Interviewer: A phenylalanine lies on the face of a sheet, with lysine and glutamate side chains nearby. It belongs to our target, a polyketide cyclase from a Nitrosopumilaceae archaeon.

The target sequence is: MTITFEKFTSVQIEQVFDVATDFESFQNKMGNFFPSIRIISVRPNTTLVEEHINLAGKEMVVMAKHIIEKPTLHETFIVGGDAKGSHITENFQQTSNGTKITITVDFKSKGKMRLSGMFSKGKFENEFPKIYDKLILIAES

The starting minibinder is: SEKEERELFRKAFKENDDFWDEFWEQYKDIARHKPFSKHGKGGKGKASKAAEELFDKFDKAFLKAVRQ

The two are predicted to dock like this:
């Protein structure tokens, strides 16, 4: 399933982008969404992260390849675990009063080894954006 | 270049995601002695060198396969 949504903040693009890609902090700052984060590999534009993700009481464990092109593009490719084959694109654009973030999610909710009871499109559309609401609250210090 | 490799990965991933099935199975074998932690229990920490090397192996192999 594919969803697209936008988020807006008064925070400047470089700062909100840095918050959005500071994966080491996610377990401590967003532990309700990310109960566990383990950094596997860090390169200049690529970070591999094992992520334990909780969305509305449903838990996933994934291996995520993050492509980071600062300050405008962060992509996530799920290369292993639950939801393998999924792709998230986060585009950051400077506005007159802050930053617009456009998020596109291609979520693979079905497969031979995938978690049963995956979200309906409506439930996923309602719950997934809440991660970014928290991220923005963190950035707005 | 790293930029060209990122573009190639981006283009090829969705049509070739089955390539990564074996990566996850082998990664789980490495992680068996340090199981995925619940918050506040067990395995918080950086990954072993073996896990990093496994990913590097599969990442290089993926790019080589999709260049052909």
């Amino acid at each position: 399933m594919t969803i697209t949504f936008e988020k807006f903040t008064s925070v400047q693009i470089e700062q909100v982008f840095d918050v959005a890609t500071d994966f080491e902090s996610f377990q401590n700052k967003m532990g309700n969404f990310f109960p566990s984060i383990r950094i596997i590999s860090v390169r200049p534009n690529t970070t591999l992260v094992e992520e334990h993700i909780n969305l509305a009481g449903k838990e996933m464990v994934v291996m995520a390849k993050h492509i980071i092109e600062k300050p405008t593009l962060h992509e996530t490719f799920i290369v292993g675990g639950d939801a393998k084959g999924s792709h998230i694109t986060e585009n950051f654009q400077q506005t007159s009063n802050g930053t617009k973030i456009t998020i596109t999610v291609d979520f693979k909710s079905k497969g031979k080894m995938r978690l049963s009871g995956m979200f309906s499109k409506g439930k996923f559309e309602n719950e997934f954006p809440k991660i970014y609401d928290k991220l923005i609250l963190i950035a707005e210090s | 270049s790293e930029k060209e490799e990122r573009e190639l990965f981006r283009k090829a991933f969705k049509e070739n995601d089955d390539f990564w099935d074996e990566f996850w199975e082998q990664y789980k074998d490495i992680a068996r002695h340090k199981p995925f932690s619940k918050h506040g229990k067990g395995g918080k920490g950086k990954a072993s060198k073996a896990a990093e090397e496994l990913f590097d192996k599969f990442d290089k192999a993926f790019l080589k396969a999709v260049r052909q």

How do they meet?

Designer: The binder has two helices joined by a loop. Its first helix lays Phe9 and Phe13 against that phenylalanine, the target's Phe77, and its second lies beside the target's Leu48 and Arg43. Every structure and outcome here is a computer prediction of the interface, not a measurement.

Interviewer: Each mutant is compared with the parent sequence, the best design so far. What does R6V+F9E, in the first helix, do?

Designer: It is predicted to diminish binding sharply. In the parent, Arg6 forms a salt bridge with the target's Glu69 and a hydrogen bond with Asn45, while Phe9 rests on Lys65 and Phe77. The mutant has no reliable pose. A charge beside Phe77 may be costly, but the replacements cannot be separated.

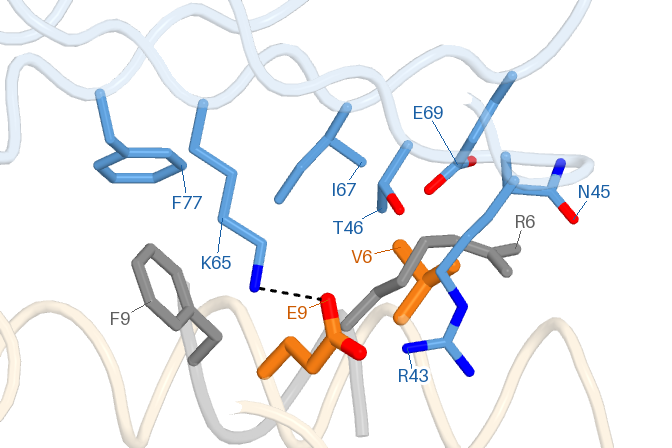
R6V+F9E near the target's Asn45, Glu69 and Phe77, with old side chains gray, new ones orange and target residues blue. Here and below, any dashes link polar atoms that lie close in one sampled model; the text goes by what most predictions agree on, which may be fewer bonds.

Interviewer: And F9M+D21Q?

Designer: Predicted binding is again greatly diminished, with no dependable placement. Methionine is hydrophobic but lacks Phe9's flat ring, and glutamine lacks the charge that pairs Asp21 with the target's Lys84. Either could matter.

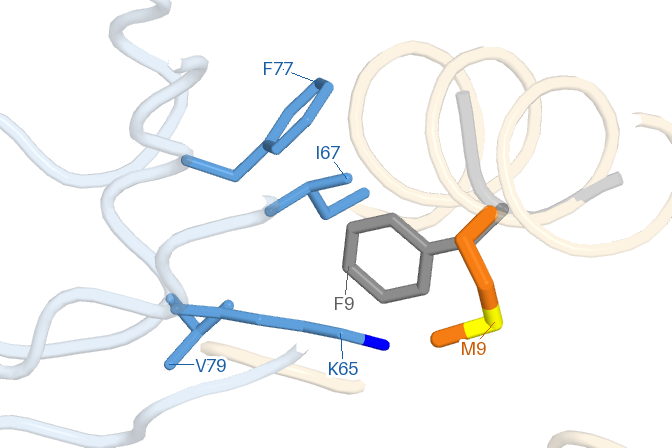
F9M, overlaid on the parent's pose, near the target's Lys65 and Phe77.

Interviewer: What about F9V+Y27F?

Designer: This mutant is predicted to diminish binding severely. Valine has less reach than Phe9, and Phe27 lacks the hydroxyl that Tyr27 offers the target's Glu50. The pose is too uncertain to show new contacts.

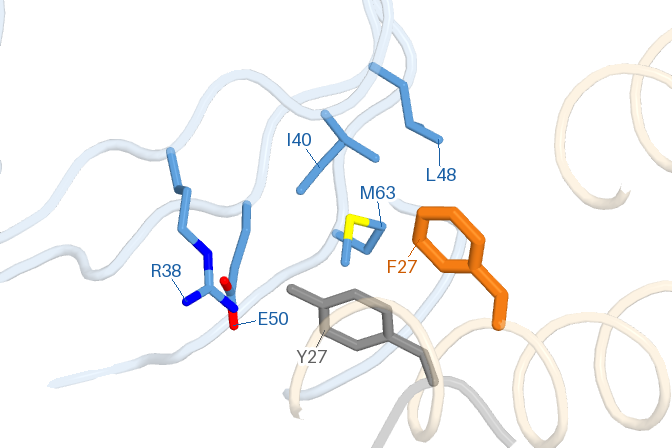
Y27F near the target's Ile40, Glu50 and Met63.

Interviewer: Suppose the pair is F9V+A47I.

Designer: Binding is predicted to diminish just as drastically. Ala47, in the second helix, originally touches the target's Ile40 and makes a backbone hydrogen bond with Ile39. Isoleucine might crowd that spot, though every mutant lacking Phe9 so far has no convincing pose, which hints that the ring matters.

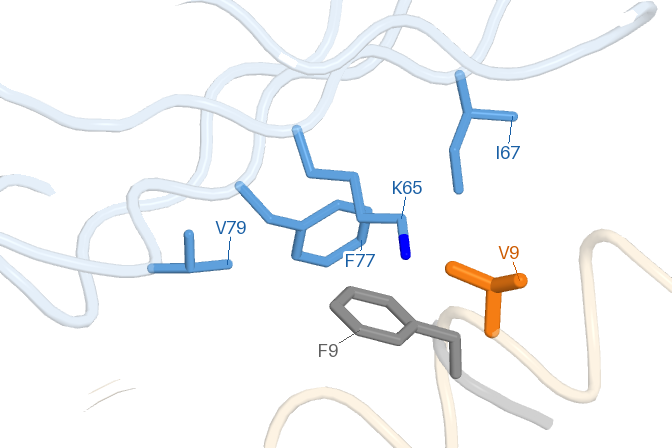
F9V near the target's Lys65, Ile67 and Phe77.

Interviewer: How does F13Q+A47W fare?

Designer: It is predicted to diminish binding heavily, and its placement is unresolved. Phe13 covers the target's Phe77, Val79 and Gly85, a nonpolar patch that seems ill suited to glutamine. Tryptophan's bulk at position 47 could also be responsible.

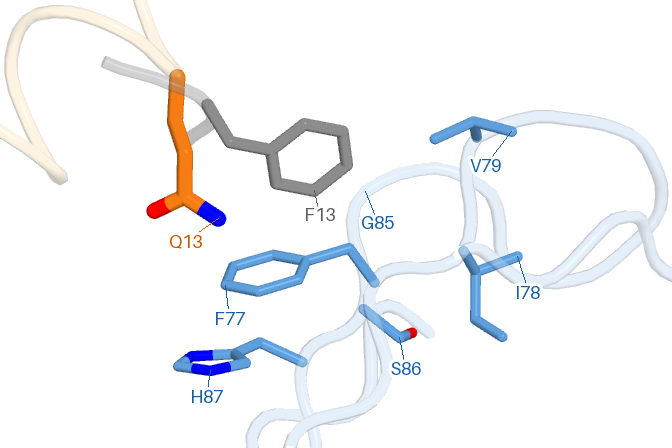
F13Q, overlaid on the parent's pose, near the target's Phe77, Val79 and Gly85.

Interviewer: What happens with G40R+G43Y, in the loop?

Designer: The pair is predicted to boost binding, and this mutant becomes the parent sequence. Neither glycine has a lasting target contact. The new Arg40 only grazes the target's Gln27, and Tyr43 finds no steady partner. Elsewhere, the binder's Tyr27 gains a hydrogen bond to the target's Arg38. Replacing glycines may restrain the loop, but the local contacts explain little.

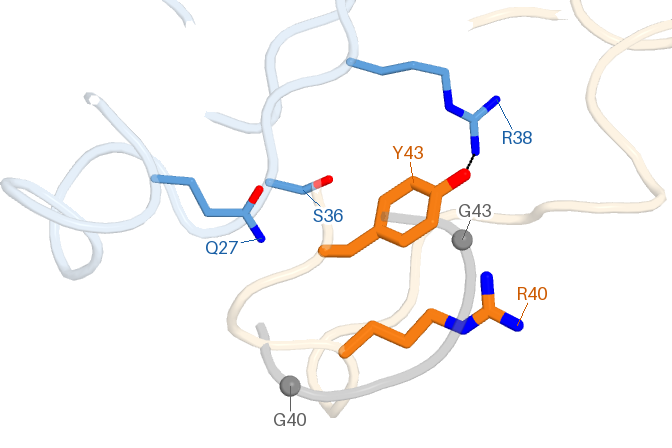
G40R+G43Y, with the old binder overlaid on the new pose, near the target's Gln27, Ser36 and Arg38.

Interviewer: From that parent, what does Y27R+Y43E give?

Designer: It is predicted to diminish binding. The binder's Tyr27 hydrogen-bonds to Arg38 and Glu50 and lies against Ile40 and Met63. Arginine pairs with Glu50 and still touches Met63, but leaves Ile40 and brings positive charge close to Arg38. Tyrosine probably suits these mixed charges better. Loop position 43 stays unengaged.

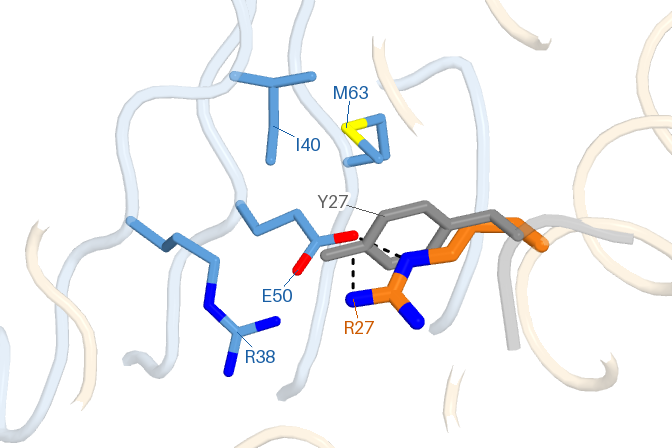
Y27R among the target's Arg38, Ile40, Glu50 and Met63.

Interviewer: And D21Y+K28S, both in the first helix?

Designer: Here too, predicted binding is diminished. Asp21's salt bridge to the target's Lys84 gives way to a glancing tyrosine contact, while position 28 has no regular partner either way. The binder's Arg40 also comes near the like-charged Arg38 of the target. Both electrostatic changes plausibly contribute.

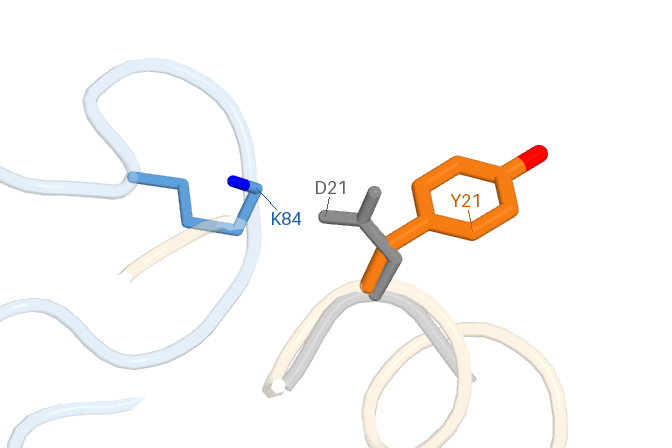
D21Y beside the target's Lys84.

Interviewer: What about D17V+F55Y, one replacement in each helix?

Designer: Together they are predicted to boost binding, so both enter the parent sequence. Val17 gives up the aspartate's salt bridge and backbone hydrogen bond with the target's Lys84, and nestles against Lys84 and Gly85. Tyr55 keeps the phenylalanine's contact with Leu48, extends to Ser41 and Arg43, and hydrogen-bonds to Lys65. A ring with a polar tip seems apt there, though neither replacement can take sole credit.

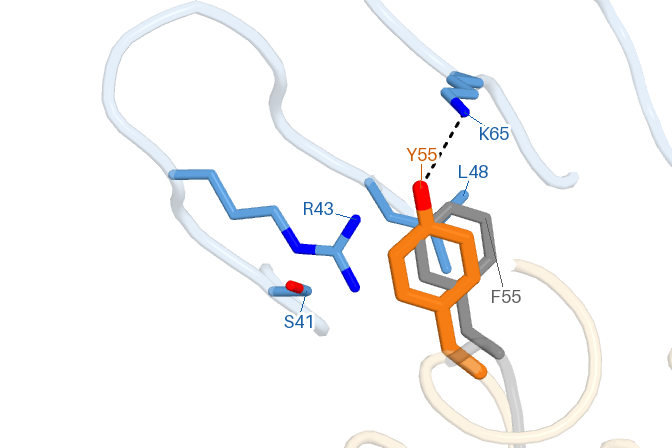
F55Y among the target's Ser41, Arg43, Leu48 and Lys65.

Interviewer: How does R6H+Y27H compare with this parent?

Designer: It is predicted to diminish binding steeply. His6 still touches the target's Asn45 and Ile67 but loses arginine's polar bonds to Asn45 and Glu69. His27 merely brushes Ile40, without tyrosine's links to Arg38, Glu50 and Met63. The binder's Tyr55 also loses its hydrogen bond to Lys65. The shorter side chains apparently cannot span the same gaps.

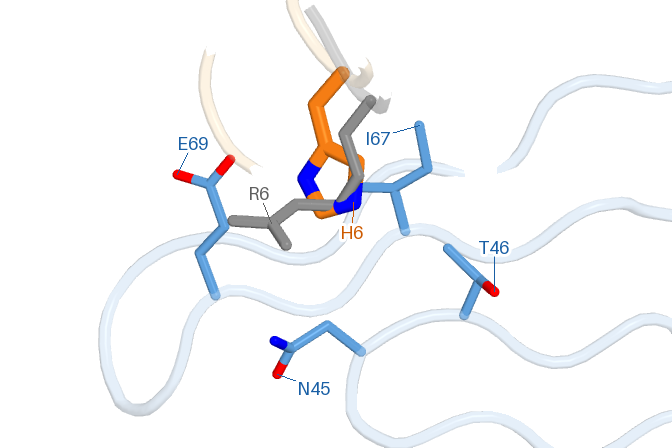
R6H near the target's Asn45, Ile67 and Glu69.

Interviewer: What of F9Y+K38E?

Designer: That mutant is predicted to diminish binding. Tyr9 keeps the target's Lys65 and Phe77 and adds Ile67, but the binder's Arg6 loses its hydrogen bond to Asn45 and Arg10 slips off Phe77. The hydroxyl may disturb its neighbours. Loop position 38 has no consistent contact, although its charge reversal could still count.

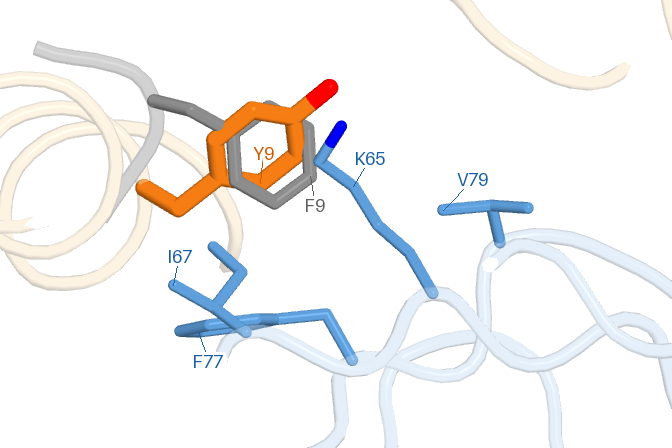
F9Y near the target's Lys65, Ile67 and Phe77.

Interviewer: And F23L+E52L, in the first and second helices?

Designer: Binding is predicted to diminish. Leu23 touches the target's Met63, as Phe23 does, and Leu52 settles against Ser41, which the glutamate only skims. These contacts do not explain the decline.

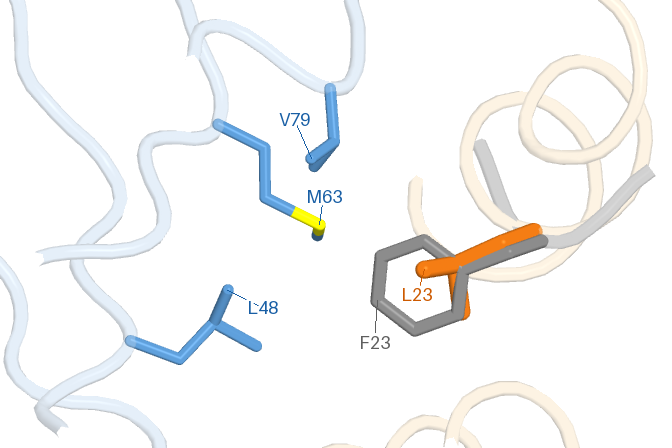
F23L near the target's Leu48, Met63 and Val79.

Interviewer: What does F23M+E52A do at the same positions?

Designer: It is likewise predicted to diminish binding. Met23 keeps the Met63 contact, and Ala52 scarcely reaches the target's Ile40. The binder's Arg6 leaves Thr46, and Tyr55 leaves Arg43. Perhaps Phe23's shape helps seat the helices, but both mutants also remove Glu52.

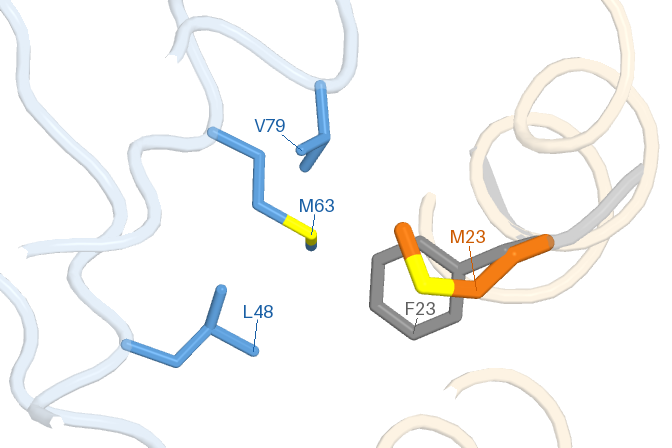
F23M near the target's Leu48, Met63 and Val79.

Interviewer: How about R6I+F36I?

Designer: Predicted binding is essentially unchanged, and the parent stays. Of arginine's partners, Ile6 keeps only the target's Ile67, while the binder's Glu2 picks up Pro44 and Asn45, possibly compensating. Loop position 36 has no stable contact before or after. So the salt bridge from Arg6 to Glu69 appears dispensable, at least here.

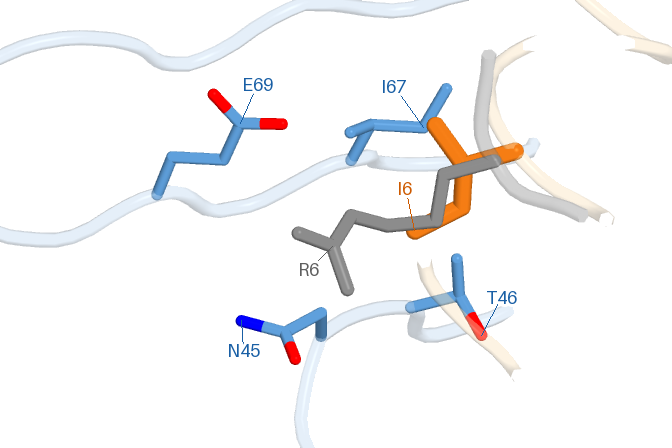
R6I near the target's Asn45, Ile67 and Glu69.

Interviewer: And F23I+K38Y?

Designer: The pair is predicted to diminish binding greatly. Ile23 retains the target's Met63, and Tyr38 reaches Glu59 where the lysine had no steady partner, but the binder's Tyr55 comes away from Ser41 and Arg43. That suggests a shift in the second helix, though the contacts hardly account for so large a drop.

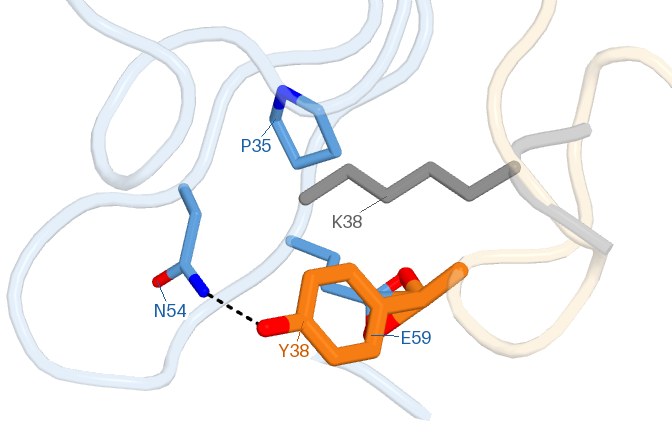
K38Y, with the old binder overlaid on the new pose, near the target's Pro35, Asn54 and Glu59.

Interviewer: What comes of D29E+S37D?

Designer: Binding is predicted to stay about level, so neither replacement is kept. Position 29 in the first helix and position 37 in the loop make no persistent target contact in either form, which probably explains the tolerance.

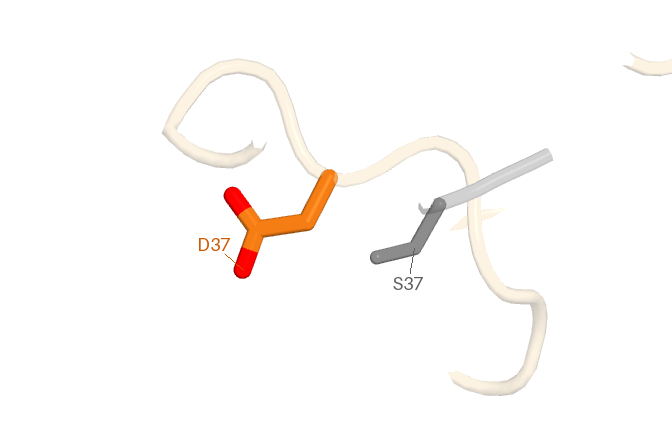
S37D, with the old binder overlaid on the new pose and no target residue close enough to draw.

Interviewer: What about F23W+D59Q?

Designer: This one is predicted to diminish binding. Trp23 adds the target's Val79 to the Met63 contact. In the second helix, however, Gln59 trades aspartate's salt bridges with Arg43 and Lys65 for a hydrogen bond to Lys65. The binder's Glu52 pairs with Arg43, while Tyr55 loses Ser41 and Arg43. Either the lost charge or the larger ring could be at fault.

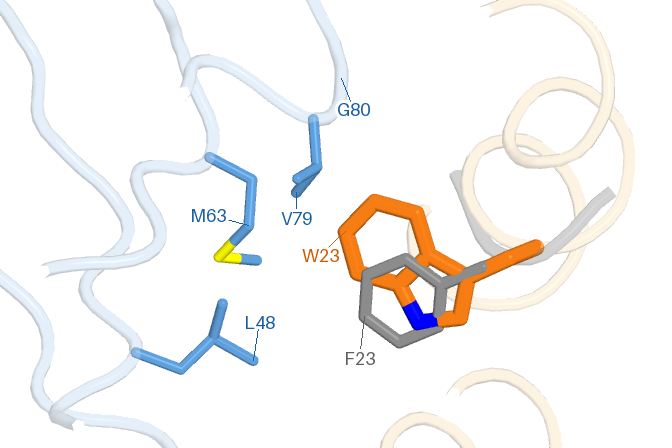
F23W near the target's Met63, Val79 and Gly80.

Interviewer: And R6E+Y55H?

Designer: Predicted binding is diminished by a wide margin. Glu6 puts negative charge beside the target's Glu69, arginine's former partner, and the binder's Glu7 is close to it too. His55 hydrogen-bonds to Ser41, Arg43 and Lys65 and keeps Leu48, but no longer lies against Arg43. Since a neutral isoleucine is tolerated at position 6, repulsion is a reasonable suspect, though the smaller ring may contribute.

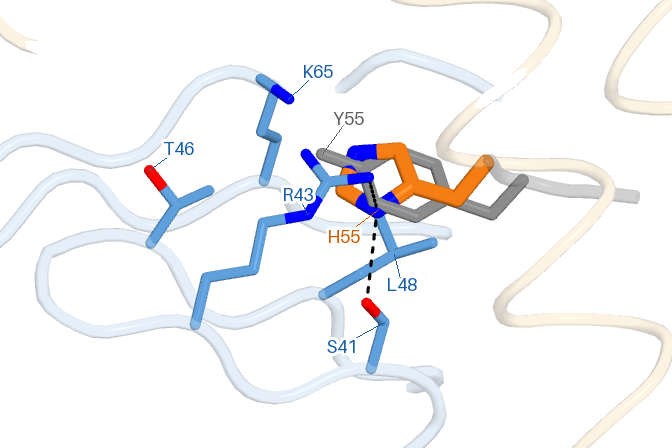
Y55H among the target's Ser41, Arg43, Leu48 and Lys65.

Interviewer: Which design comes out best overall?

Designer: The one carrying G40R+G43Y and D17V+F55Y. It has a confidently modelled interface and is predicted to bind better than the start.

Its sequence is: SEKEERELFRKAFKENVDFWDEFWEQYKDIARHKPFSKHRKGYKGKASKAAEELYDKFDKAFLKAVRQ

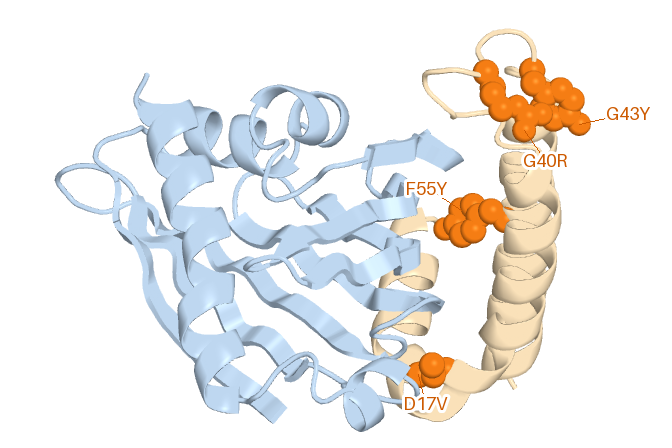
The final complex, with the target pale blue, the binder pale orange and side chains that differ from the start as orange spheres.

Interviewer: What does this target want from a binder?

Designer: Allowing that every replacement comes paired with another, the predictions favor aromatic side chains across the sheet. Phe9 and Phe13 cover the target's Phe77, while Trp20, Phe23 and Trp24 cover Val79 and Met63. At the polar edges they favor tyrosines, with Tyr27 reaching Arg38 and Glu50, and Tyr55 lying on Leu48 and bonding to Lys65.

Complementary charges surround that core. The binder's Arg10 meets Glu69 and Glu75, Lys14 meets Asp106, Asp18 and Asp21 meet Lys84, and Asp56 and Asp59 serve the patch formed by Arg43 and Lys65. Position 6 accepts arginine or isoleucine, valine suits position 17 alongside Tyr55, and the loop does better with Arg40 and Tyr43 than with glycines.

The predictions argue against shrinking the aromatic residues, replacing Phe9 or Phe23 even with other rings, removing the charge of Asp21 or Asp59, and placing like charges beside the target's Arg38 or Glu69.